Q: How does a small protein hold a surface where greasy helical patches lie among charged side chains and polar loops?

A: It has to cover the hydrocarbon without burying polar groups that find no partner. That is the problem posed by this site on the IrrE N-terminal-like domain-containing protein from Methylophaga. All structures and changes in binding discussed here are computed, not measured.

Q: The target sequence is: MDVLLQSLLVWALTLTGYDDPGYLPKIEAVSHETLAIKLCDSDYCTAVAYYDSQTETIFYDNRMDLKTNDGARGFLLHEMVHFLQDKNAEIKPEDMDCQSRIAIEHEAYRVQQFFLKEHQKDTFQIDMAVAVLPSLCAEEGETVK

The starting minibinder, 82 residues long and our first incumbent, is: MTEAELLREGLERLKRRPGSNPELQRLAARAVRAAKRKKDPFDKIMSLIHAFQPLDLMGLPPSEEFVRNAEEIIEEVEERER

Structure prediction before any mutation:
Amino acid sequence: MDVLLQSLLVWALTLTGYDDPGYLPKIEAVSHETLAIKLCDSDYCTAVAYYDSQTETIFYDNRMDLKTNDGARGFLLHEMVHFLQDKNAEIKPEDMDCQSRIAIEHEAYRVQQFFLKEHQKDTFQIDMAVAVLPSLCAEEGETVK
Amino acid sequence: MTEAELLREGLERLKRRPGSNPELQRLAARAVRAAKRKKDPFDKIMSLIHAFQPLDLMGLPPSEEFVRNAEEIIEEVEERER
Repeated sequence: MDVLLQSLLVWALTLTGYDDPGYLPKIEAVSHETLAIKLCDSDYCTAVAYYDSQTETIFYDNRMDLKTNDGARGFLLHEMVHFLQDKNAEIKPEDMDCQSRIAIEHEAYRVQQFFLKEHQKDTFQIDMAVAVLPSLCAEEGETVK
Repeated sequence: MTEAELLREGLERLKRRPGSNPELQRLAARAVRAAKRKKDPFDKIMSLIHAFQPLDLMGLPPSEEFVRNAEEIIEEVEERER
């Protein structure tokens, strides 16, 4: 596990350019039911993985095969980007406007997207997320240009 | 492709997955039901996108409840794009 997390941290640092915080987040495998119930009933819901800034822990669905599934590794990489965002003061839930929320997720999906392409995985679900994100704040009016 | 067309294509691709895991399929449907209740469009659409992910990773099709609620969200997106 630590070897995988260190590798994903290197991927995240390289693709984002954030400063290395010098340590890894914690990681905990949880049941999908626990992940979905706890996280999907909140304002933030990730069906397969979630970074919690309060505990500095990545929670992930214990049914994901991290040893053989690069798609699953791609979702951990996505959450590693959130860890770096947290340590670089990019995440401020109370003060984050809609465009900043888009930027946070867009960055994480772009890193994940690149990783998946480098591993020759189908990226459609991630491509969809990247393409849809920019529209989520603009349909009600103009935002900062 | 429009946002609604992208979401619909994502849903259609999931329908073609061959596996079965009723427990995971029910939990994914619950996530979409919860997503449908959200007022903030960012949270609603992101919750829908997140609900696609476990099905895609595990090779599972969506349940009938999942599809029904997902299509309602997509129709809302379509109306905004009109």

How does Ile49Val, in the binder's third helix, affect the predicted favourability of binding?

A: It goes down. Ile49 rests against target Ala129 and Val132, whereas valine only grazes them and nearby Tyr109 and Met128. Losing one carbon probably loosens the fit.

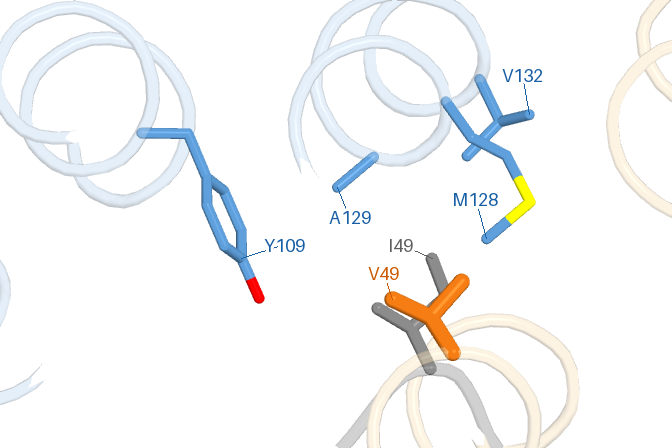
Ile49Val beside target Tyr109, Met128, Ala129 and Val132, with the old side chain gray, the new one orange and the target blue. The close-ups each come from a single predicted structure, whose polar contacts are dashed; the text counts only contacts that most of the models share.

Q: Should His50Trp, next door, be considered a gain-of-binding variant?

A: No, it is predicted to lose binding. His50 only brushes target Thr46, Ala47 and Tyr109. Tryptophan lies against target Cys45 and makes a backbone hydrogen bond with Thr46, but binder Glu23 loses its salt bridge to target Arg63. That loss may outweigh the local gain.

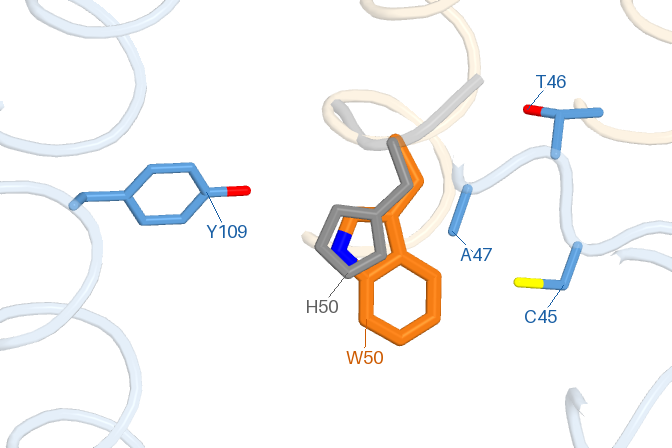
His50Trp with target Cys45, Thr46, Ala47 and Tyr109.

Q: Is the binder worse than the incumbent after Gln53Leu, also in helix 3?

A: No, it is expected to bind about the same, so glutamine stays. Gln53 touches target Phe75 and hydrogen-bonds to Tyr109. Leucine gives up that bond but contacts both rings, plus target Gln125 and Ile126, apparently an even trade.

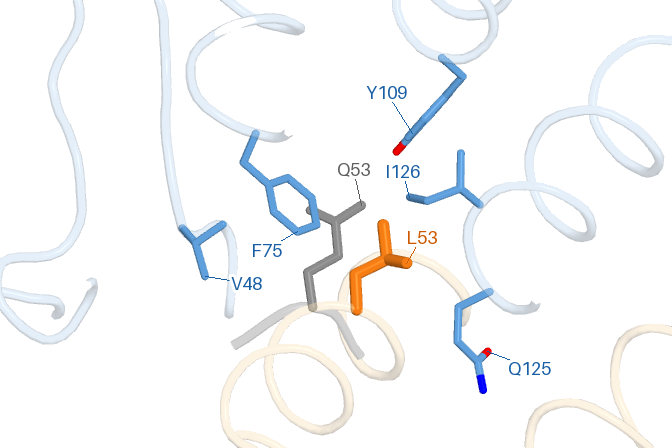
Gln53Leu among target Val48, Phe75, Tyr109, Gln125 and Ile126.

Q: What does Phe42Trp, early in helix 3, do to the strength of the complex?

A: It weakens it greatly in the prediction. Phe42 nestles among target Cys98, Arg101, Ile102, Leu133 and Leu136. Tryptophan keeps the leucines and reaches target Val144, but leaves the other three. The double ring seems too bulky to sit the same way.

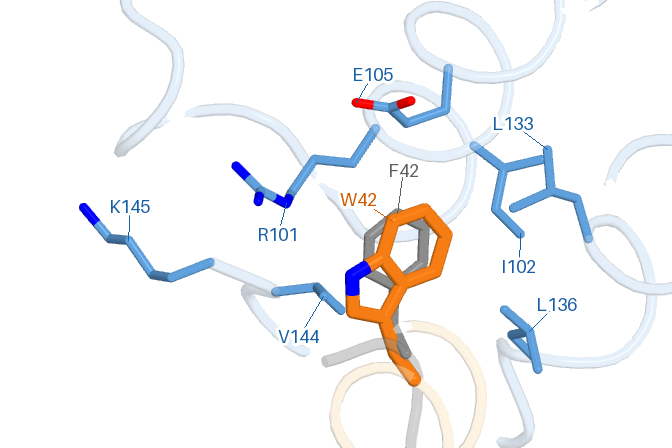
Phe42Trp with target Arg101, Ile102, Leu133, Leu136 and Val144.

Q: Tell me whether Ala31Trp in helix 2, together with Phe42Glu, leaves binding better or worse.

A: Much worse, as modelled, and the binder shifts position. Ala31 has no lasting contact, while Trp31 meets target Tyr44 and Thr46. Glu42 keeps only Leu136 from the ring's pocket and hydrogen-bonds to target Ser135. Swapping a sheltered ring for a charge is the likely cost, though the mutations are not separated.

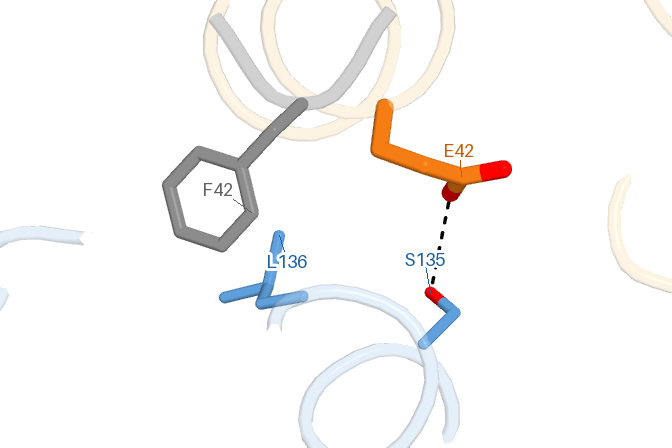
Phe42Glu near target Ser135 and Leu136, with the old binder laid onto the new pose.

Q: How does predicted binding respond to Leu6Glu, in helix 1?

A: It falls sharply. Leu6 leans on target Val132, and with glutamate no reliable bound arrangement emerges. Presumably a carboxylate is too costly to strip of water against this hydrocarbon.

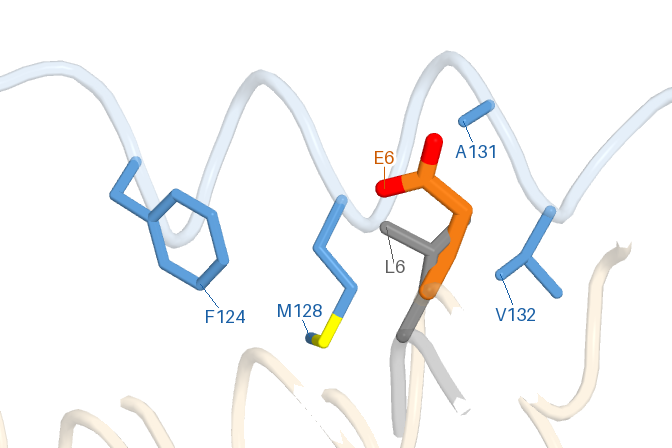
Leu6Glu with target Phe124, Met128, Ala131 and Val132.

Q: Do Leu14His in helix 1 and Arg80Leu in helix 4 make a gain-of-binding variant?

A: No, the computed loss is large, and the binder cannot be placed with confidence. In the incumbent, Leu14 only skims target Gln125 and Arg80 has no persistent partner, so the contacts do not explain it.

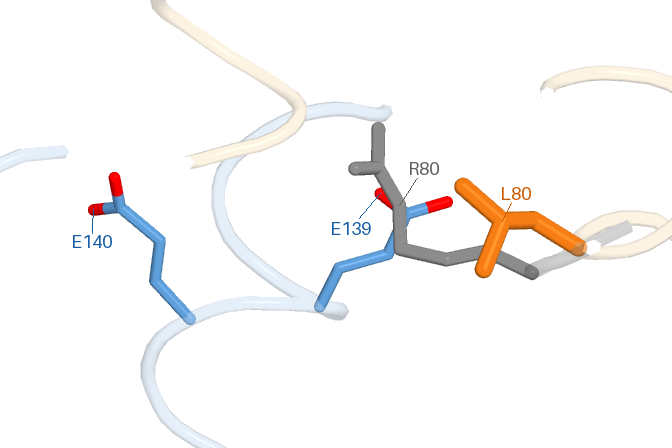
Arg80Leu near target Glu139 and Glu140.

Q: Is the binder worse after Arg17Ala, in the loop following helix 1?

A: No, it is predicted to bind better, and this variant becomes the incumbent. Neither side chain holds on to the target, and binder Met58 even loses touch with target Met64. The contacts offer no reason for the gain.

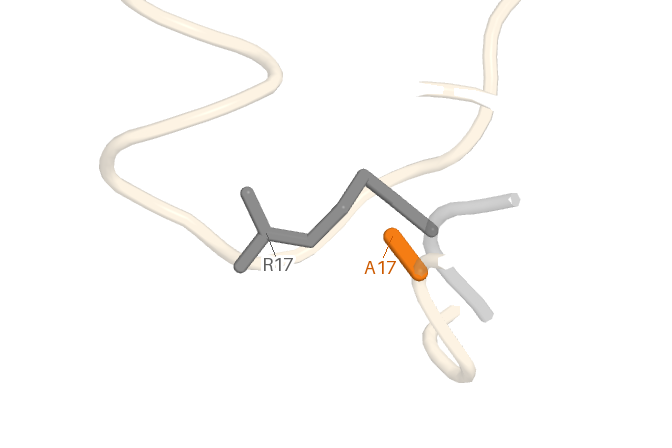
Arg17Ala, with no target residue close enough to draw.

Q: What does Ile49Trp do to the complex?

A: It severely weakens predicted binding. The incumbent's Ile49 sits against target Ala129, while the tryptophan variant finds no dependable placement. Taken with valine, this suggests a closely sized space that isoleucine fills and tryptophan overfills.

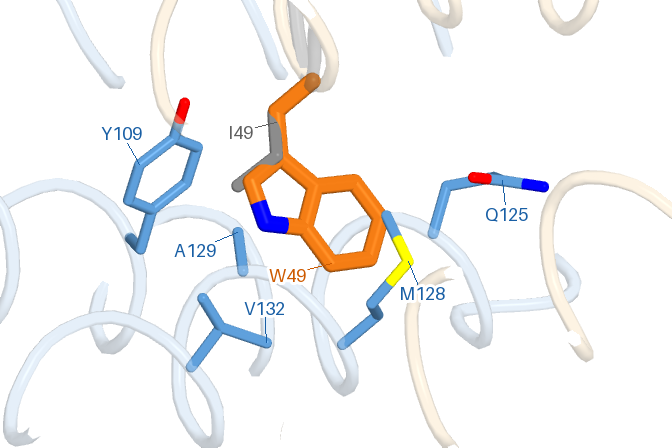
Ile49Trp laid onto the earlier design's pose, with target Tyr109, Gln125, Met128, Ala129 and Val132.

Q: Is binding better or worse with Gln53Asn and Asp56Ser, both in helix 3?

A: Far worse, by prediction. The shorter Asn53 still touches target Phe75 but loses the hydrogen bond to Tyr109, and Ser56 contacts target Gln125 as aspartate does. Leucine also loses that bond but adds packing, which asparagine does not. That may be the difference, though Asp56Ser could share the blame.

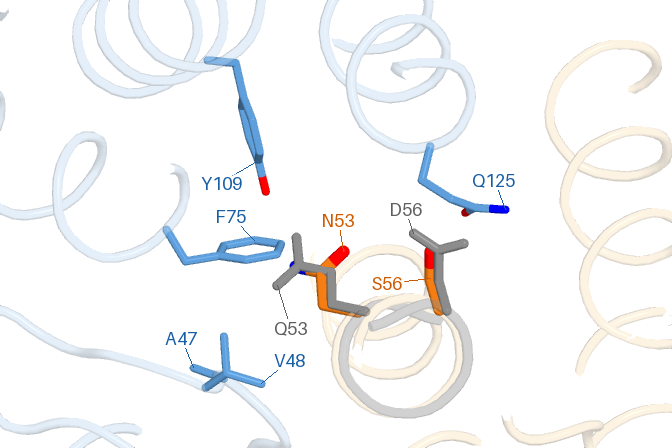
Gln53Asn and Asp56Ser with target Val48, Phe75, Tyr109 and Gln125.

Q: How is the favourability of binding affected by Glu3Phe, at the start of helix 1?

A: It is computed to drop. Glu3 contacts target Val132 and hydrogen-bonds to Ser135. Phenylalanine touches both but cannot form that bond. Binder Leu6 also slips off target Val132, and binder Phe42 off target Cys98, so the ring may disturb packing elsewhere.

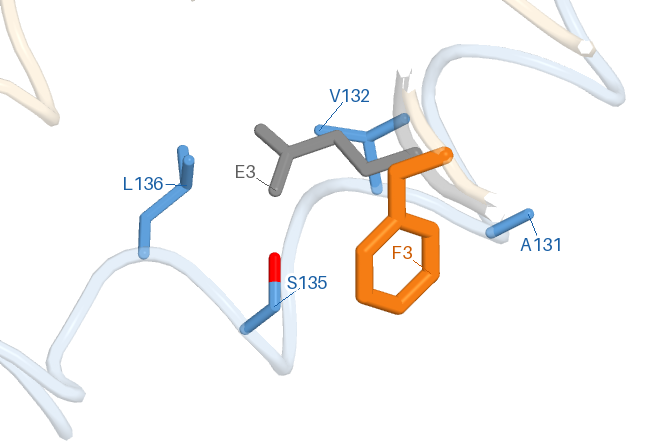
Glu3Phe beside target Ala131, Val132, Ser135 and Leu136.

Q: Does Glu3Ser count as a gain-of-binding variant?

A: Yes, it gains predicted binding and joins Ala17 in the new incumbent. Serine keeps both the contact with target Val132 and the hydrogen bond to Ser135. Unchanged contacts cannot explain the gain, but a small neutral group may be cheaper than a charge beside a hydrophobic patch.

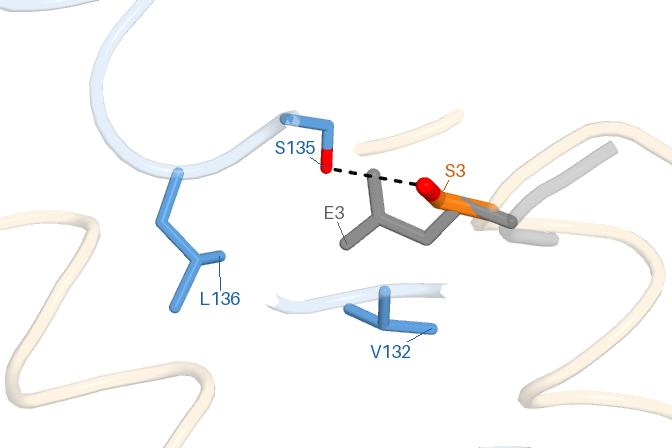
Glu3Ser with target Val132, Ser135 and Leu136.

Q: Is the binder worse after Leu57Glu, late in helix 3, combined with Arg80Leu?

A: Yes, it is expected to bind worse. Leu57 fits among target Val48, Met64, Gly71 and Ala72. Glutamate keeps only Ala72 of these, hydrogen-bonding to its backbone and to target Asn69. Leu80 also drops the contact that Arg80 makes with target Glu139 in this incumbent. The new bonds seem not to repay the lost packing, though either mutation could be responsible.

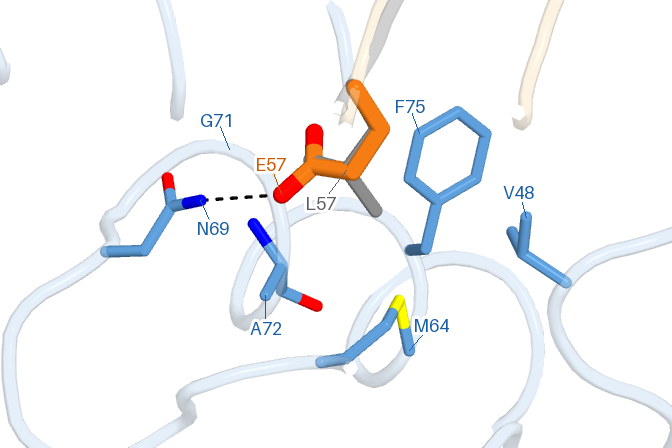
Leu57Glu among target Val48, Met64, Asn69, Gly71, Ala72 and Phe75.

Q: What do Leu14Ile and Leu57Ala together do to the strength of the complex?

A: They weaken it greatly in the model. Position 14 just grazes target Gln125 either way. Ala57 loses leucine's packing and merely brushes target Asn69 and Phe75, while binder Met58 comes away from target Arg63. An emptied pocket is the plausible cause, but both variants altering Leu14 fare badly, so it may matter too.

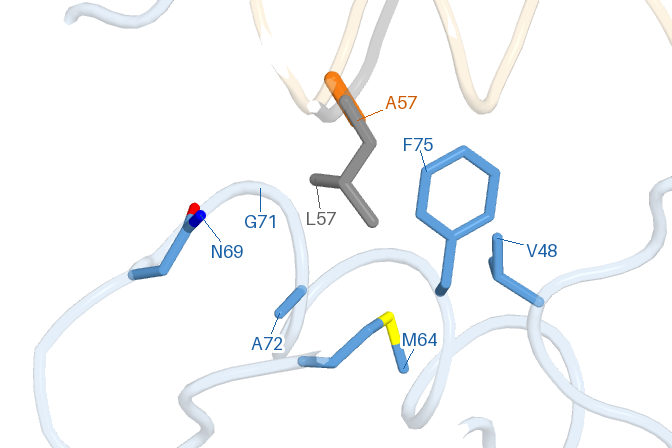
Leu57Ala with target Val48, Met64, Asn69, Gly71, Ala72 and Phe75.

Q: Tell me whether Leu27Glu in helix 2, with His50Arg, leaves binding better or worse.

A: Better, the prediction says, and both mutations enter the incumbent. Glu27 keeps leucine's contact with target His32 and adds a salt bridge to Arg63. In the previous incumbent, His50 touches target Cys45 and Thr46 and hydrogen-bonds to the Cys45 backbone, whereas Arg50 lies against target Leu39. Binder Arg30 and Ala34 now meet target Tyr44, and binder Ala31 meets target Cys45. The binder's Asp43 also no longer sits close to the target's own Asp43. Better charge pairing and a closer helix 2 probably help, but neither mutation can be credited alone.

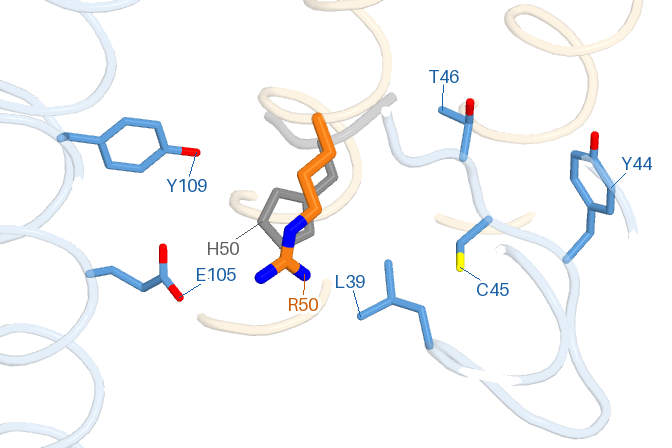
His50Arg with target Leu39, Tyr44, Cys45, Thr46, Glu105 and Tyr109.

Q: How does Phe42Tyr affect the predicted favourability of binding?

A: It is essentially unaffected, so phenylalanine stays. Both rings contact target Cys98, Arg101, Ile102 and Leu136. The pocket seems to tolerate the hydroxyl without rewarding it.

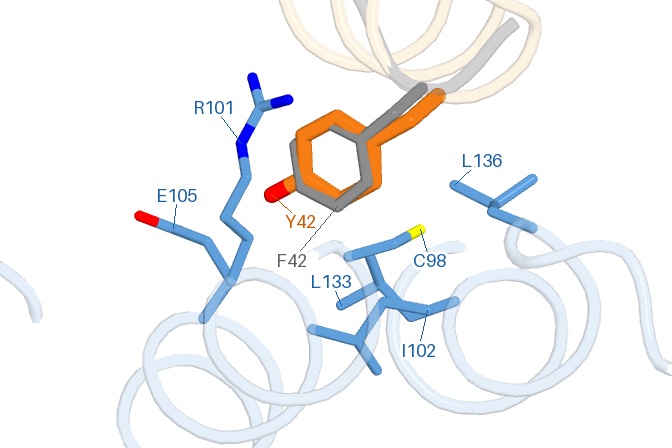
Phe42Tyr among target Cys98, Arg101, Ile102, Glu105, Leu133 and Leu136.

Q: Which design comes out best overall?

A: The one carrying Glu3Ser, Arg17Ala, Leu27Glu and His50Arg. It is predicted to bind far better than the starting design, with a confidently modelled interface.

Its sequence is: MTSAELLREGLERLKRAPGSNPELQREAARAVRAAKRKKDPFDKIMSLIRAFQPLDLMGLPPSEEFVRNAEEIIEEVEERER

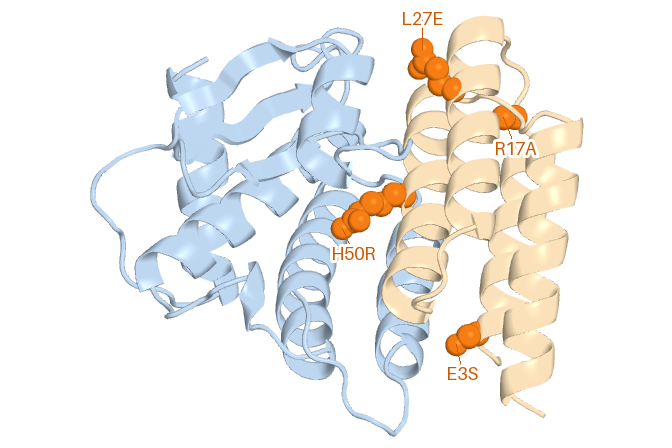
The final complex, with the target pale blue, the binder pale orange and side chains that differ from the start as orange spheres.

Q: What does this target want from a binder?

A: The predictions favor a closely fitted hydrophobic centre. That means phenylalanine or tyrosine at binder position 42 against target Cys98, Arg101, Ile102 and Leu136, isoleucine at 49 against target Ala129 and Val132, and leucine at 6 on target Val132. Leucine at 57, by target Val48 and Met64, also looks important, though it is only changed in pairs. Position 53 accepts either glutamine bonding to target Tyr109 or leucine packing against it.

Around that centre, they favor a small hydrogen-bonding side chain at binder position 3 for target Ser135, alanine over arginine at 17, and Glu27 bridging to target Arg63 in combination with Arg50. They disfavor tryptophan at 42, 49 or 50, phenylalanine at 3, shrinking the pocket-filling side chains, and putting carboxylates where hydrocarbon meets hydrocarbon.